Researcher: This site on osmotically inducible protein C sets hydrophobic side chains beside both positive and negative charges. How does an antibody Fv accommodate all three?

The target sequence is: MPAKGHAEWNGDLKSGSGTFTAGDGISGEYSFKSRFEDGPGANPEQLIAGAHASCFSMALSNILAEAGTPVDSVKTDAVVTLRLVDGAPTITKIALTTVGVVPGIDEAAFQEKAAAAKAGCPVSKALAGVPEITLEATLAG

The starting Fv is: VH: QVQLVQSGAEVKKPGASVKVSCKASGYDPILYQMNWVRQAPGQGLEWMGEIETFKDMKYYDEKFQGRVTMTRDTSISTAYMELSRLRSDDTAVYYCARIVNVNGREHSYWGQGTTVTVSS VL: DIQMTQSPSFLSASVGDRVTITCRASQSVGTRLAWYQQKPEKAPKRLIYKASILESGVPSRFSGSGSGTEFTLTISSLQPEDFATYYCQQTKDDPKTFGQGTKLEIK

Predicted structure:
């Protein structure tokens, strides 16, 4: 079953505003200020950050389980950077940070599996146009 | 079109600070970046850093080791570059420059330059 | 930092000549390379961006080519107003470094 999203934007870029939904449980308002300044609301980069962090966490959990070292937990943060490249707004970097609690795995194996999760995660592949995607992985136990 | 007008020449002693302004007039696009570039006498161009429309996003060359601060005031379409703890080798012409993307084409605009002389 | 090296540093030529200036990057910059012209006591003026795209209002005798680490600016028939210093700049990574410049003088 495909996932569905919706958005409506009203008015000019600077003075207008928009709303979005993603499936039944995710919704918000966004604006020039929420995306490009310190205003309240959501922004598209946050949606990408959440999608990437959640996809990565699932991919890493599965890879670790298949290796015989199932996780207790994986906690992932994603920071998505929007810059002006040649005057055009561009997502230039996604920085992933993950902390795993994985009984029975050593540090080298954990790092190898985390790198495989970054490379194999479907959202990582969908975001291949982002020139820099980084990962810092930490084994907490 | 965009026209960038910079503040006038400055003469400073070592250890002082200088703040150069760069005011945009004419069409002022909502999304832009402002670069700062300097040129010492008889030397080439040196990129110092940039500030983007996103007020809190600034990117500096490490060689200015916390001596440079770039800001802007959107209410008067003005960007600022402040360089502190000046040395004689900071003597240069300081330029503001921006790239604007309109319908997929880039347009580059430069201010006239601000001469800063640092002498003991 | 990506080092940008121009050659030659100085060039003497006559009106009507074909002139070529080369810029080399210490690592790949893709096509994120710009060319600037600067006359004495004036701000730089961008001629070319993305290695080969002419800025609006720049005469067609100017052209750029290259990608990766090697780039060329060509002036097909030199005019009196073309005597200036030319700089390349990479725009791939911060700091967005310039080449050291090529001074083009009248012979």
């Amino acid at each position: 079953m495909p996932a569905k999203g919706h958005a409506e934007w009203n008015g000019d870029l600077k003075s207008g505003s928009g709303t979005f939904t993603a499936g039944d449980g995710i919704s918000g308002e966004y604006s020039f200020k929420s995306r490009f300044e310190d205003g309240p609301g959501a922004n598209p980069e946050q949606l990408i950050a959440g999608a990437h962090a959640s996809c990565f966490s699932m991919a890493l959990s599965n890879i670790l389980a298949e290796a015989g070292t199932p996780v207790d937990s994986v906690k992932t943060d994603a920071v998505v950077t929007l810059r002006l490249v040649d005057g055009a707004p561009t997502i230039t970097k996604i920085a992933l940070t993950t902390v795993g609690v994985v009984p029975g795995i050593d540090e080298a194996a954990f790092q190898e599996k985390a790198a495989a999760a970054k490379a194999g995660c479907p959202v990582s592949k969908a975001l291949a146009g982002v020139p820099e995607i980084t990962l810092e992985a930490t084994l907490a136990g | 079109q965009v026209q960038l007008v910079q503040s006038g020449a400055e003469v400073k002693k070592p250890g002082a600070s200088v703040k150069v302004s760069c005011k945009a007039s004419g069409y002022d696009p909502i999304l832009y970046q402002m670069n700062w570039v300097r040129q010492a006498p008889g030397q080439g161009l040196e990129w110092m850093g940039e500030i983007e429309t996103f007020k809190d996003m600034k990117y500096y060359d490490e060689k200015f080791q916390g001596r440079v601060t770039m800001t802007r005031d959107t209410s008067i379409s003005t960007a600022y570059m402040e360089l502190s703890r000046l040395r004689s080798d900071d003597t240069a012409v300081y330029y503001c420059a921006r790239i604007v993307n309109v319908n997929g084409r880039e347009h580059s605009y430069w201010g006239q330059g601000t001469t800063v002389t640092v002498s003991s | 930092d990506i080092q940008m090296t121009q050659s030659p540093s100085f060039l003497s030529a006559s009106v009507g000549d074909r002139v070529t200036i080369t810029c080399r990057a210490s690592q790949s910059v893709g096509t994120r390379l710009a060319w600037y012209q600067q006359k004495p006591e004036k701000a730089p003026k961008r001629l070319i961006y993305k290695a080969s795209i002419l800025e609006s209002g720049v005469p067609s005798r100017f052209s750029g080519s290259g990608s990766g680490t090697e780039f060329t600016l060509t002036i097909s028939s030199l005019q009196p107003e073309d005597f200036a210093t030319y700089y390349c700049q990479q725009t791939k990574d911060d700091p967005k470094t310039f080449g050291q410049g090529t001074k083009l003088e009248i012979k």

Modeller: The structures and binding outcomes here are computed, not measured in any assay. Numbering is sequential along each chain. Initially, heavy-chain L31 and F54 cover a target patch including F32, F36, L84 and P89. Acidic antibody residues surround target R83, while CDR-H3 meets the target loop carrying D86. Each candidate is compared with the parent sequence, the best design so far.

Researcher: Would heavy-chain E52R make a stronger or weaker binder?

Modeller: Far weaker, by prediction. This CDR-H2 glutamate forms a salt bridge with target R83 and a hydrogen bond to the backbone of target L84. The candidate has no reliable pose, but arginine would plausibly repel R83.

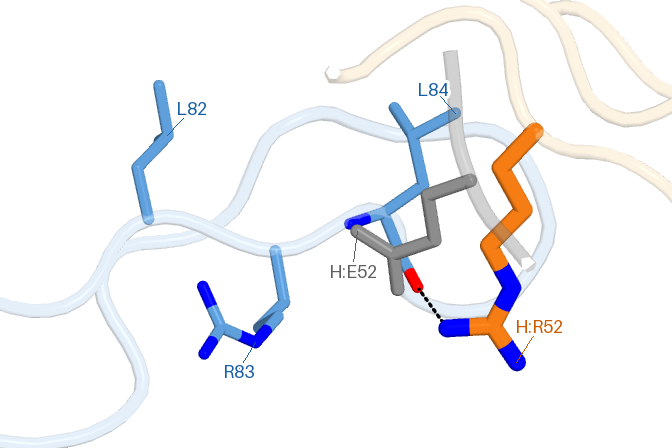
Heavy-chain E52R near target L82, R83 and L84, with the old side chain gray, the new one orange and target residues blue. In every panel, a dashed line is a polar contact in that particular model; the description keeps to bonds found in a majority of the models.

Researcher: Is heavy-chain E52W worse at binding than the parent sequence?

Modeller: Yes, it is predicted to be far worse. Its placement is uncertain, but tryptophan is probably too bulky to reproduce glutamate's fit against target R83 and L84.

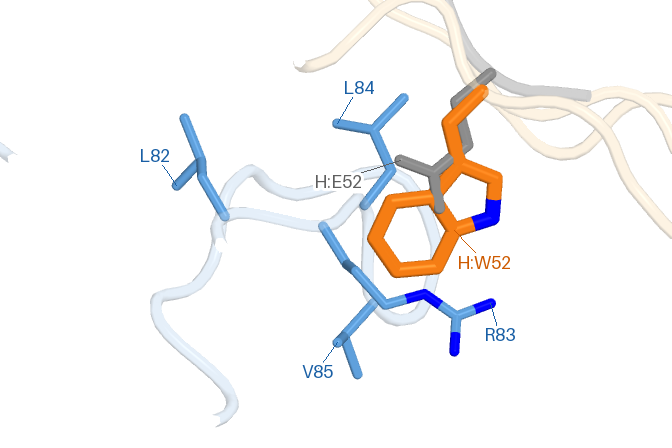
Heavy-chain E52W laid onto the parent's pose, with target L82 through V85.

Researcher: Does the Fv bind better with heavy-chain Y32I and Y59D?

Modeller: No, predicted binding is about the same. Heavy-chain position 32 only grazes target L84 either way. Heavy-chain D59 replaces tyrosine's packing on target R83 with a salt bridge, but light-chain D94 loses its own bridge there, so the changes may cancel.

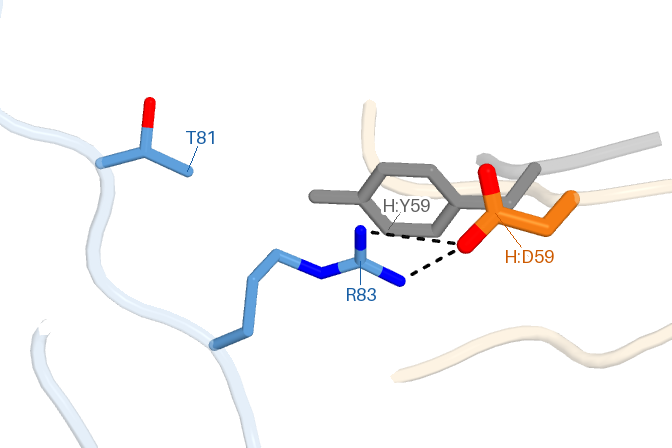
Heavy-chain Y59D with target T81 and R83.

Researcher: Would heavy-chain E106K strengthen or weaken binding?

Modeller: Weaken it, in the prediction. This CDR-H3 glutamate rests against target D86, a like charge, so lysine looks attractive on paper. No dependable pose emerges, and the contacts don't explain the loss.

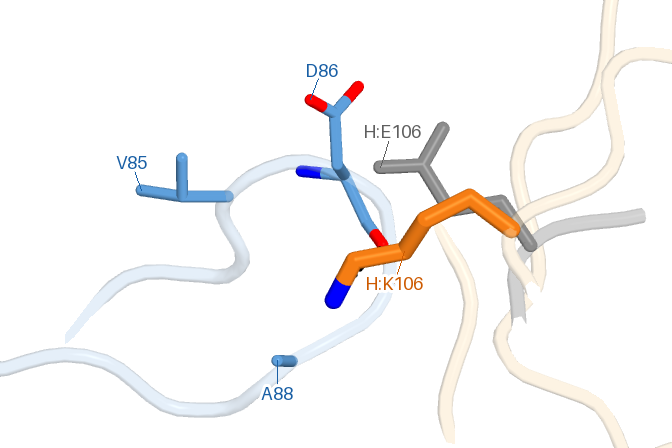
Heavy-chain E106K with target V85, D86 and A88.

Researcher: Is light-chain T91R worse than the parent sequence?

Modeller: No, its predicted binding is better, and it carries forward. The CDR-L3 threonine scarcely reaches target D86, whereas arginine lies against it and forms a salt bridge. Length and complementary charge probably both help. Heavy-chain L31 also gains contact with target L84.

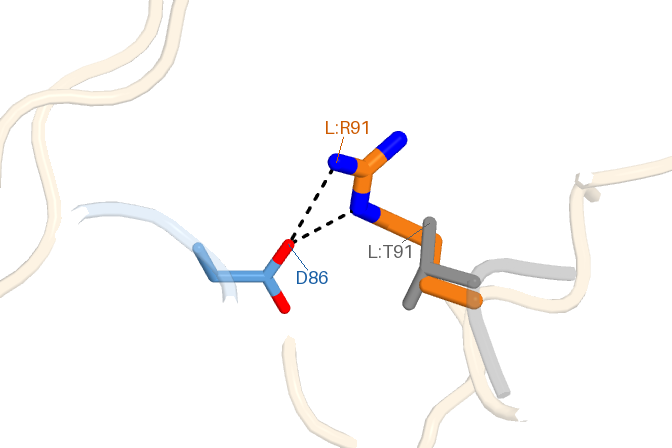
Light-chain T91R with target D86.

Researcher: Does binding improve with heavy-chain K55W and light-chain K96E?

Modeller: No, it is computed to be far worse. In the parent, heavy-chain K55 brushes target F36, and light-chain K96 sits near the like-charged target R83. Reversing that charge seems reasonable, but without a trustworthy pose or separate candidates, neither substitution can be blamed.

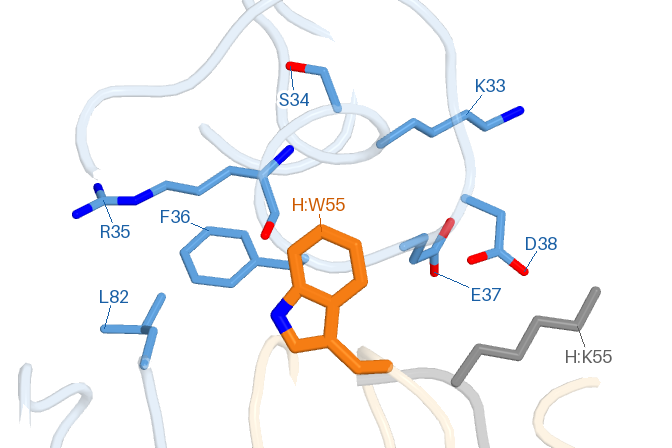
Heavy-chain K55W laid onto the parent's pose, with target K33 through D38 and L82.

Researcher: Would heavy-chain T53L with I99R give a stronger or weaker binder?

Modeller: A much weaker one is predicted. Heavy-chain T53 lightly touches target F36 and L84, while heavy-chain I99 rests on target D86. The larger replacements might crowd the interface, although the pose is too uncertain to tell.

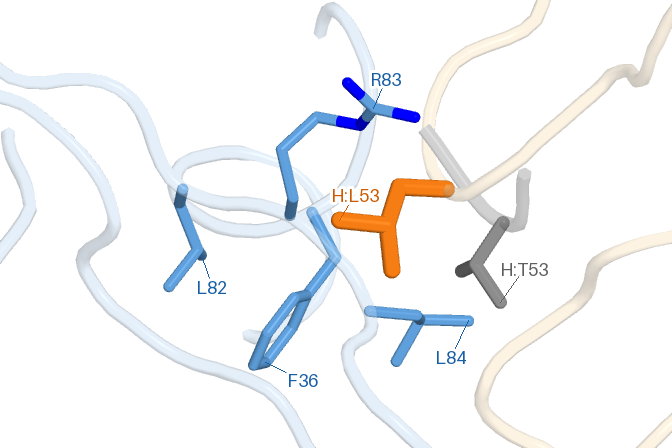
Heavy-chain T53L with target F36, L82, R83 and L84.

Researcher: Is the candidate with light-chain R32H and R91Y worse at binding?

Modeller: Yes, far worse as modelled. Both parent arginines form salt bridges with target D86. The new contacts are unresolved, but removing both positive charges probably leaves that aspartate poorly compensated. Their individual shares aren't separated here.

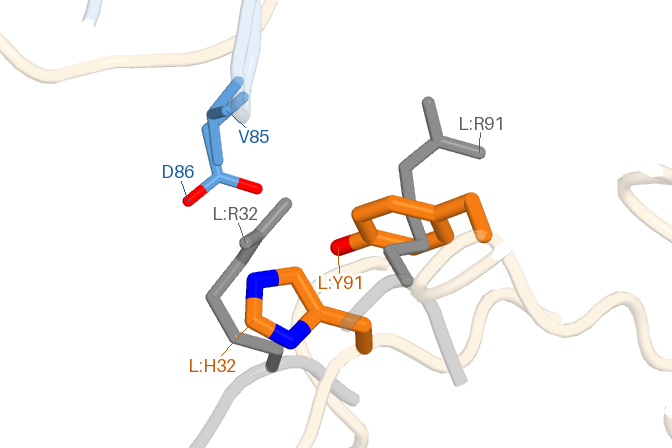
Light-chain R32H and R91Y with target V85 and D86.

Researcher: Does the Fv bind better with heavy-chain L31F and F54I?

Modeller: Yes, better by prediction, and both join the parent sequence. In CDR-H1, phenylalanine keeps leucine's contacts with target F32, F36 and L84 and adds L13 and P89. In CDR-H2, isoleucine keeps target F36, L82 and R83 and adds L84 and P89. Fuller hydrophobic coverage seems to outweigh the loss of heavy-chain E52's salt bridge, though the credit belongs to the pair.

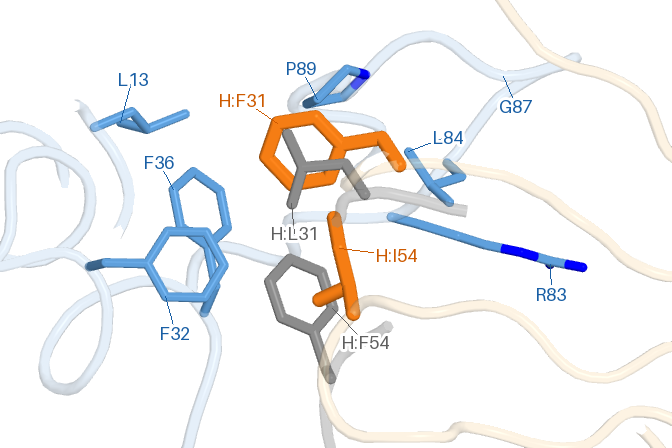
Heavy-chain L31F and F54I with target L13, F32, F36, R83, L84 and P89.

Researcher: Would heavy-chain E52Q make binding stronger or weaker?

Modeller: Neither; the prediction is comparable. Glutamine gives up contact with target R83 but keeps the packing and backbone hydrogen bond with target L84. Set beside arginine and tryptophan, this suggests that size and hydrogen bonding matter more here than negative charge.

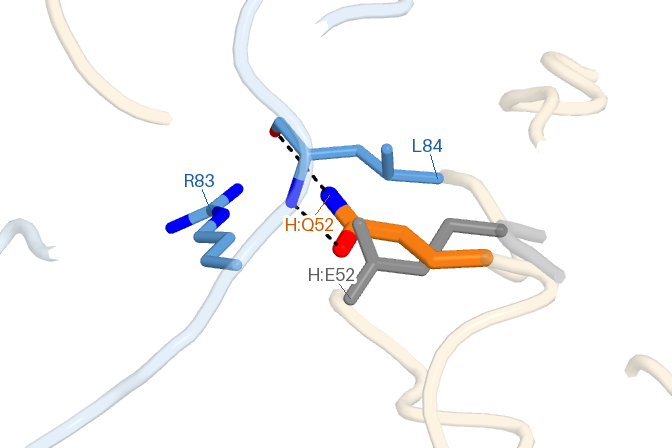
Heavy-chain E52Q with target R83 and L84.

Researcher: Is heavy-chain Q33H with E106L worse than the parent sequence?

Modeller: No, they are predicted to be comparable. Glutamine hydrogen-bonds to the target backbone at L84, D86 and G87, and histidine keeps only the G87 bond. Leucine touches target D86 without glutamate's repulsion. Gains and losses may balance, with contacts around target R83 also rearranging.

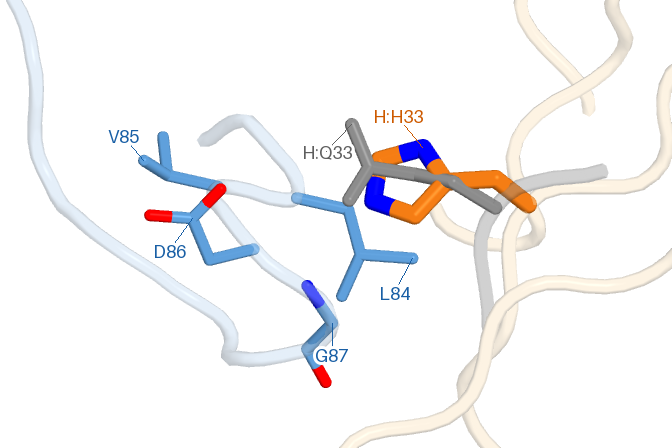
Heavy-chain Q33H with target L84 through G87.

Researcher: Does binding improve with heavy-chain F31L and Q33F?

Modeller: No, it is expected to be far worse. Leucine loses target L13 and L84. The new phenylalanine lies against target L84, D86 and G87, but cannot make glutamine's hydrogen bonds to their backbone. Thinner packing and unsatisfied polar groups could both contribute.

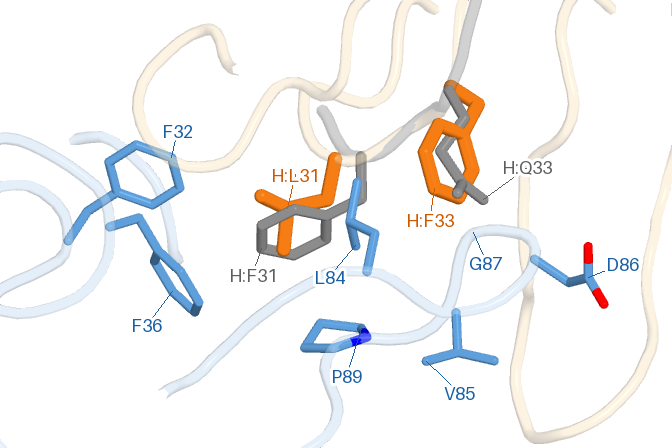
Heavy-chain F31L and Q33F with target F32, F36, L84, D86, G87 and P89.

Researcher: Would you call heavy-chain H107K stronger or weaker?

Modeller: Neither; modelled binding is similar. Neither side chain keeps a consistent contact with the target, which probably explains the tolerance.

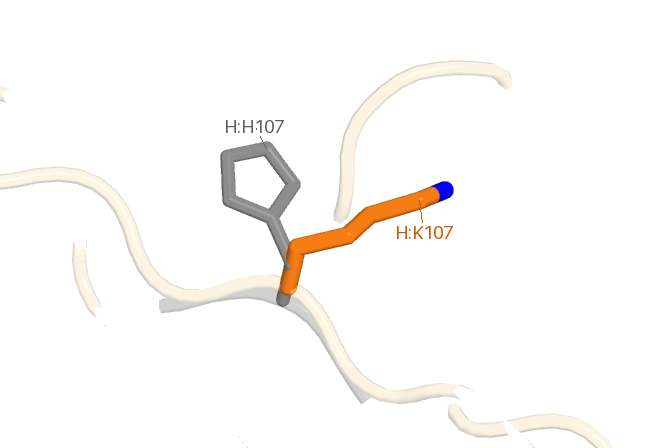
Heavy-chain H107K, with no target residue close enough to draw.

Researcher: Is light-chain D94Y worse at binding?

Modeller: No, it is comparable in the prediction. Aspartate's salt bridge with target R83 gives way to a glancing tyrosine contact. That bridge seems dispensable, perhaps because heavy-chain E50 still pairs with R83 and light-chain K96 no longer sits close to it.

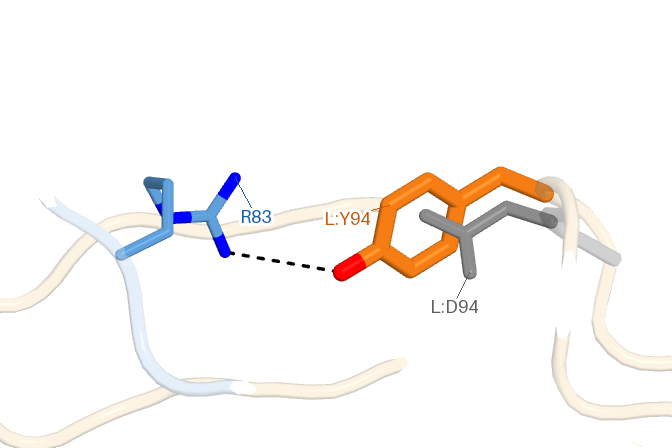
Light-chain D94Y with target R83.

Researcher: Does the Fv bind better with heavy-chain F31Y?

Modeller: No, predicted binding is worse. Tyrosine retains target L13, F36, L84 and P89 but loses F32. Its hydroxyl probably fits poorly in this hydrophobic patch.

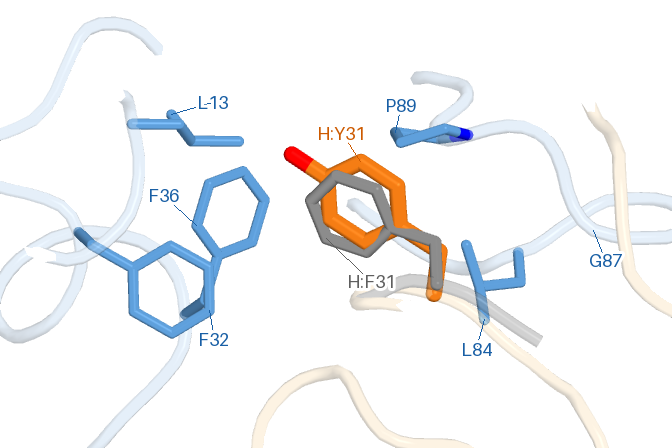
Heavy-chain F31Y with target L13, F32, F36, L84 and P89.

Researcher: Would light-chain R32F strengthen or weaken binding?

Modeller: Neither; computed binding is about the same. This CDR-L1 position trades its salt bridge with target D86 for packing against target V85, and heavy-chain E52 regains its bridge to target R83. Light-chain R91 remains, which may be why this candidate fares differently from the one lacking both arginines.

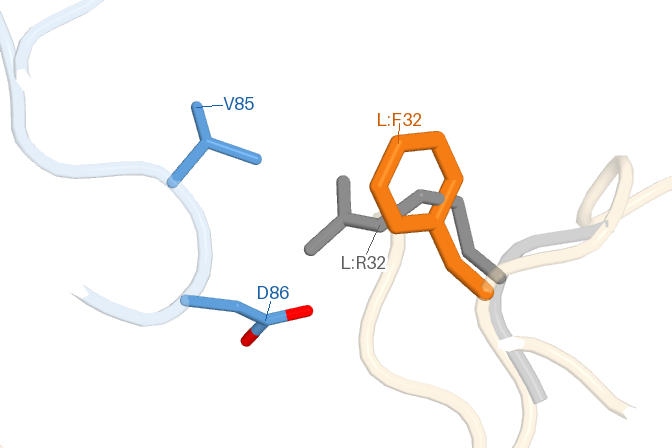
Light-chain R32F with target V85 and D86.

Researcher: Is heavy-chain E106S worse than the parent sequence?

Modeller: No, it is predicted to bind better, and it is kept. Serine still touches target D86, removes the like charge and hydrogen-bonds to its backbone. A small polar group may fit where lysine doesn't, and offers a bond leucine cannot. Elsewhere, light-chain Y49 gains contact with target D86 and heavy-chain Y59 hydrogen-bonds to target R83. Heavy-chain Q33 lets go of target D86, and light-chain R32 shifts from it to target V85.

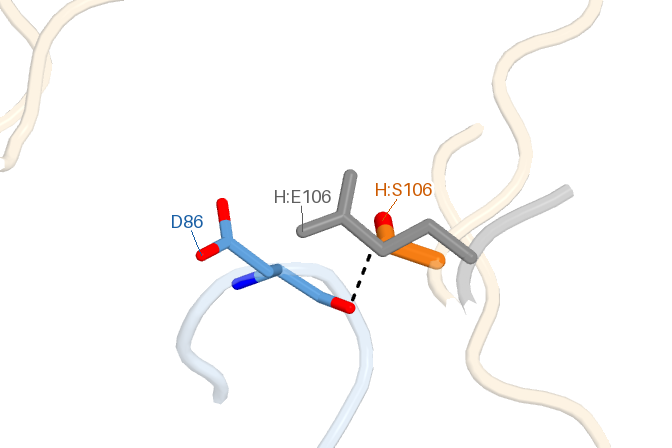
Heavy-chain E106S with target D86.

Researcher: Which candidate ranks best overall?

Modeller: The one combining light-chain T91R with heavy-chain L31F, F54I and E106S. Its predicted binding is far better than the starting Fv's, and its interface is modelled with confidence.

Its sequence is: VH: QVQLVQSGAEVKKPGASVKVSCKASGYDPIFYQMNWVRQAPGQGLEWMGEIETIKDMKYYDEKFQGRVTMTRDTSISTAYMELSRLRSDDTAVYYCARIVNVNGRSHSYWGQGTTVTVSS VL: DIQMTQSPSFLSASVGDRVTITCRASQSVGTRLAWYQQKPEKAPKRLIYKASILESGVPSRFSGSGSGTEFTLTISSLQPEDFATYYCQQRKDDPKTFGQGTKLEIK

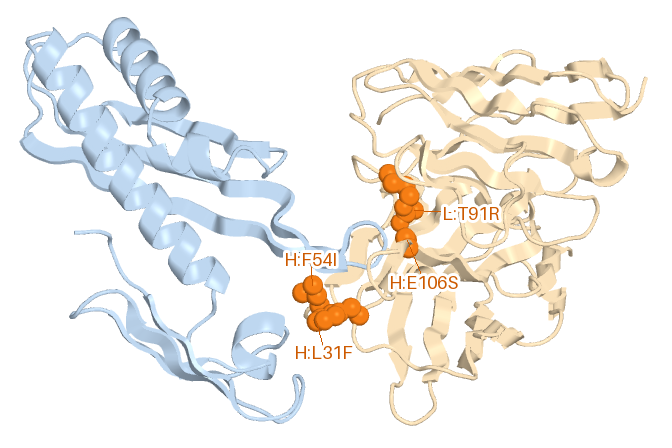
The whole final complex, with the target pale blue, the binder pale orange and side chains that differ from the start as orange spheres.

Researcher: What does this target want from a binder?

Modeller: The predictions favor close hydrophobic packing over target L13, F32, F36, L84 and P89, supplied jointly by heavy-chain F31 and I54. They also favor modest polar side chains that hydrogen-bond to the target backbone: glutamate or glutamine at heavy-chain 52 for L84, serine at heavy-chain 106 for D86, and probably glutamine at heavy-chain 33 for L84 and G87.

Near target D86, they favor removing the opposing acid and placing arginine at light-chain 91, although that arginine's salt bridge is not among the final model's contacts. Target R83 is met by heavy-chain E50, E52 and Y59 and light-chain D94, and the charge at heavy-chain 52 or light-chain 94 can be spared individually.

The predictions disfavor arginine or tryptophan at heavy-chain 52, tyrosine at heavy-chain 31, lysine at heavy-chain 106, and replacing light-chain R32 and R91 together. An opposite charge alone is no guarantee here, and it seems to help only where the side chain also fits.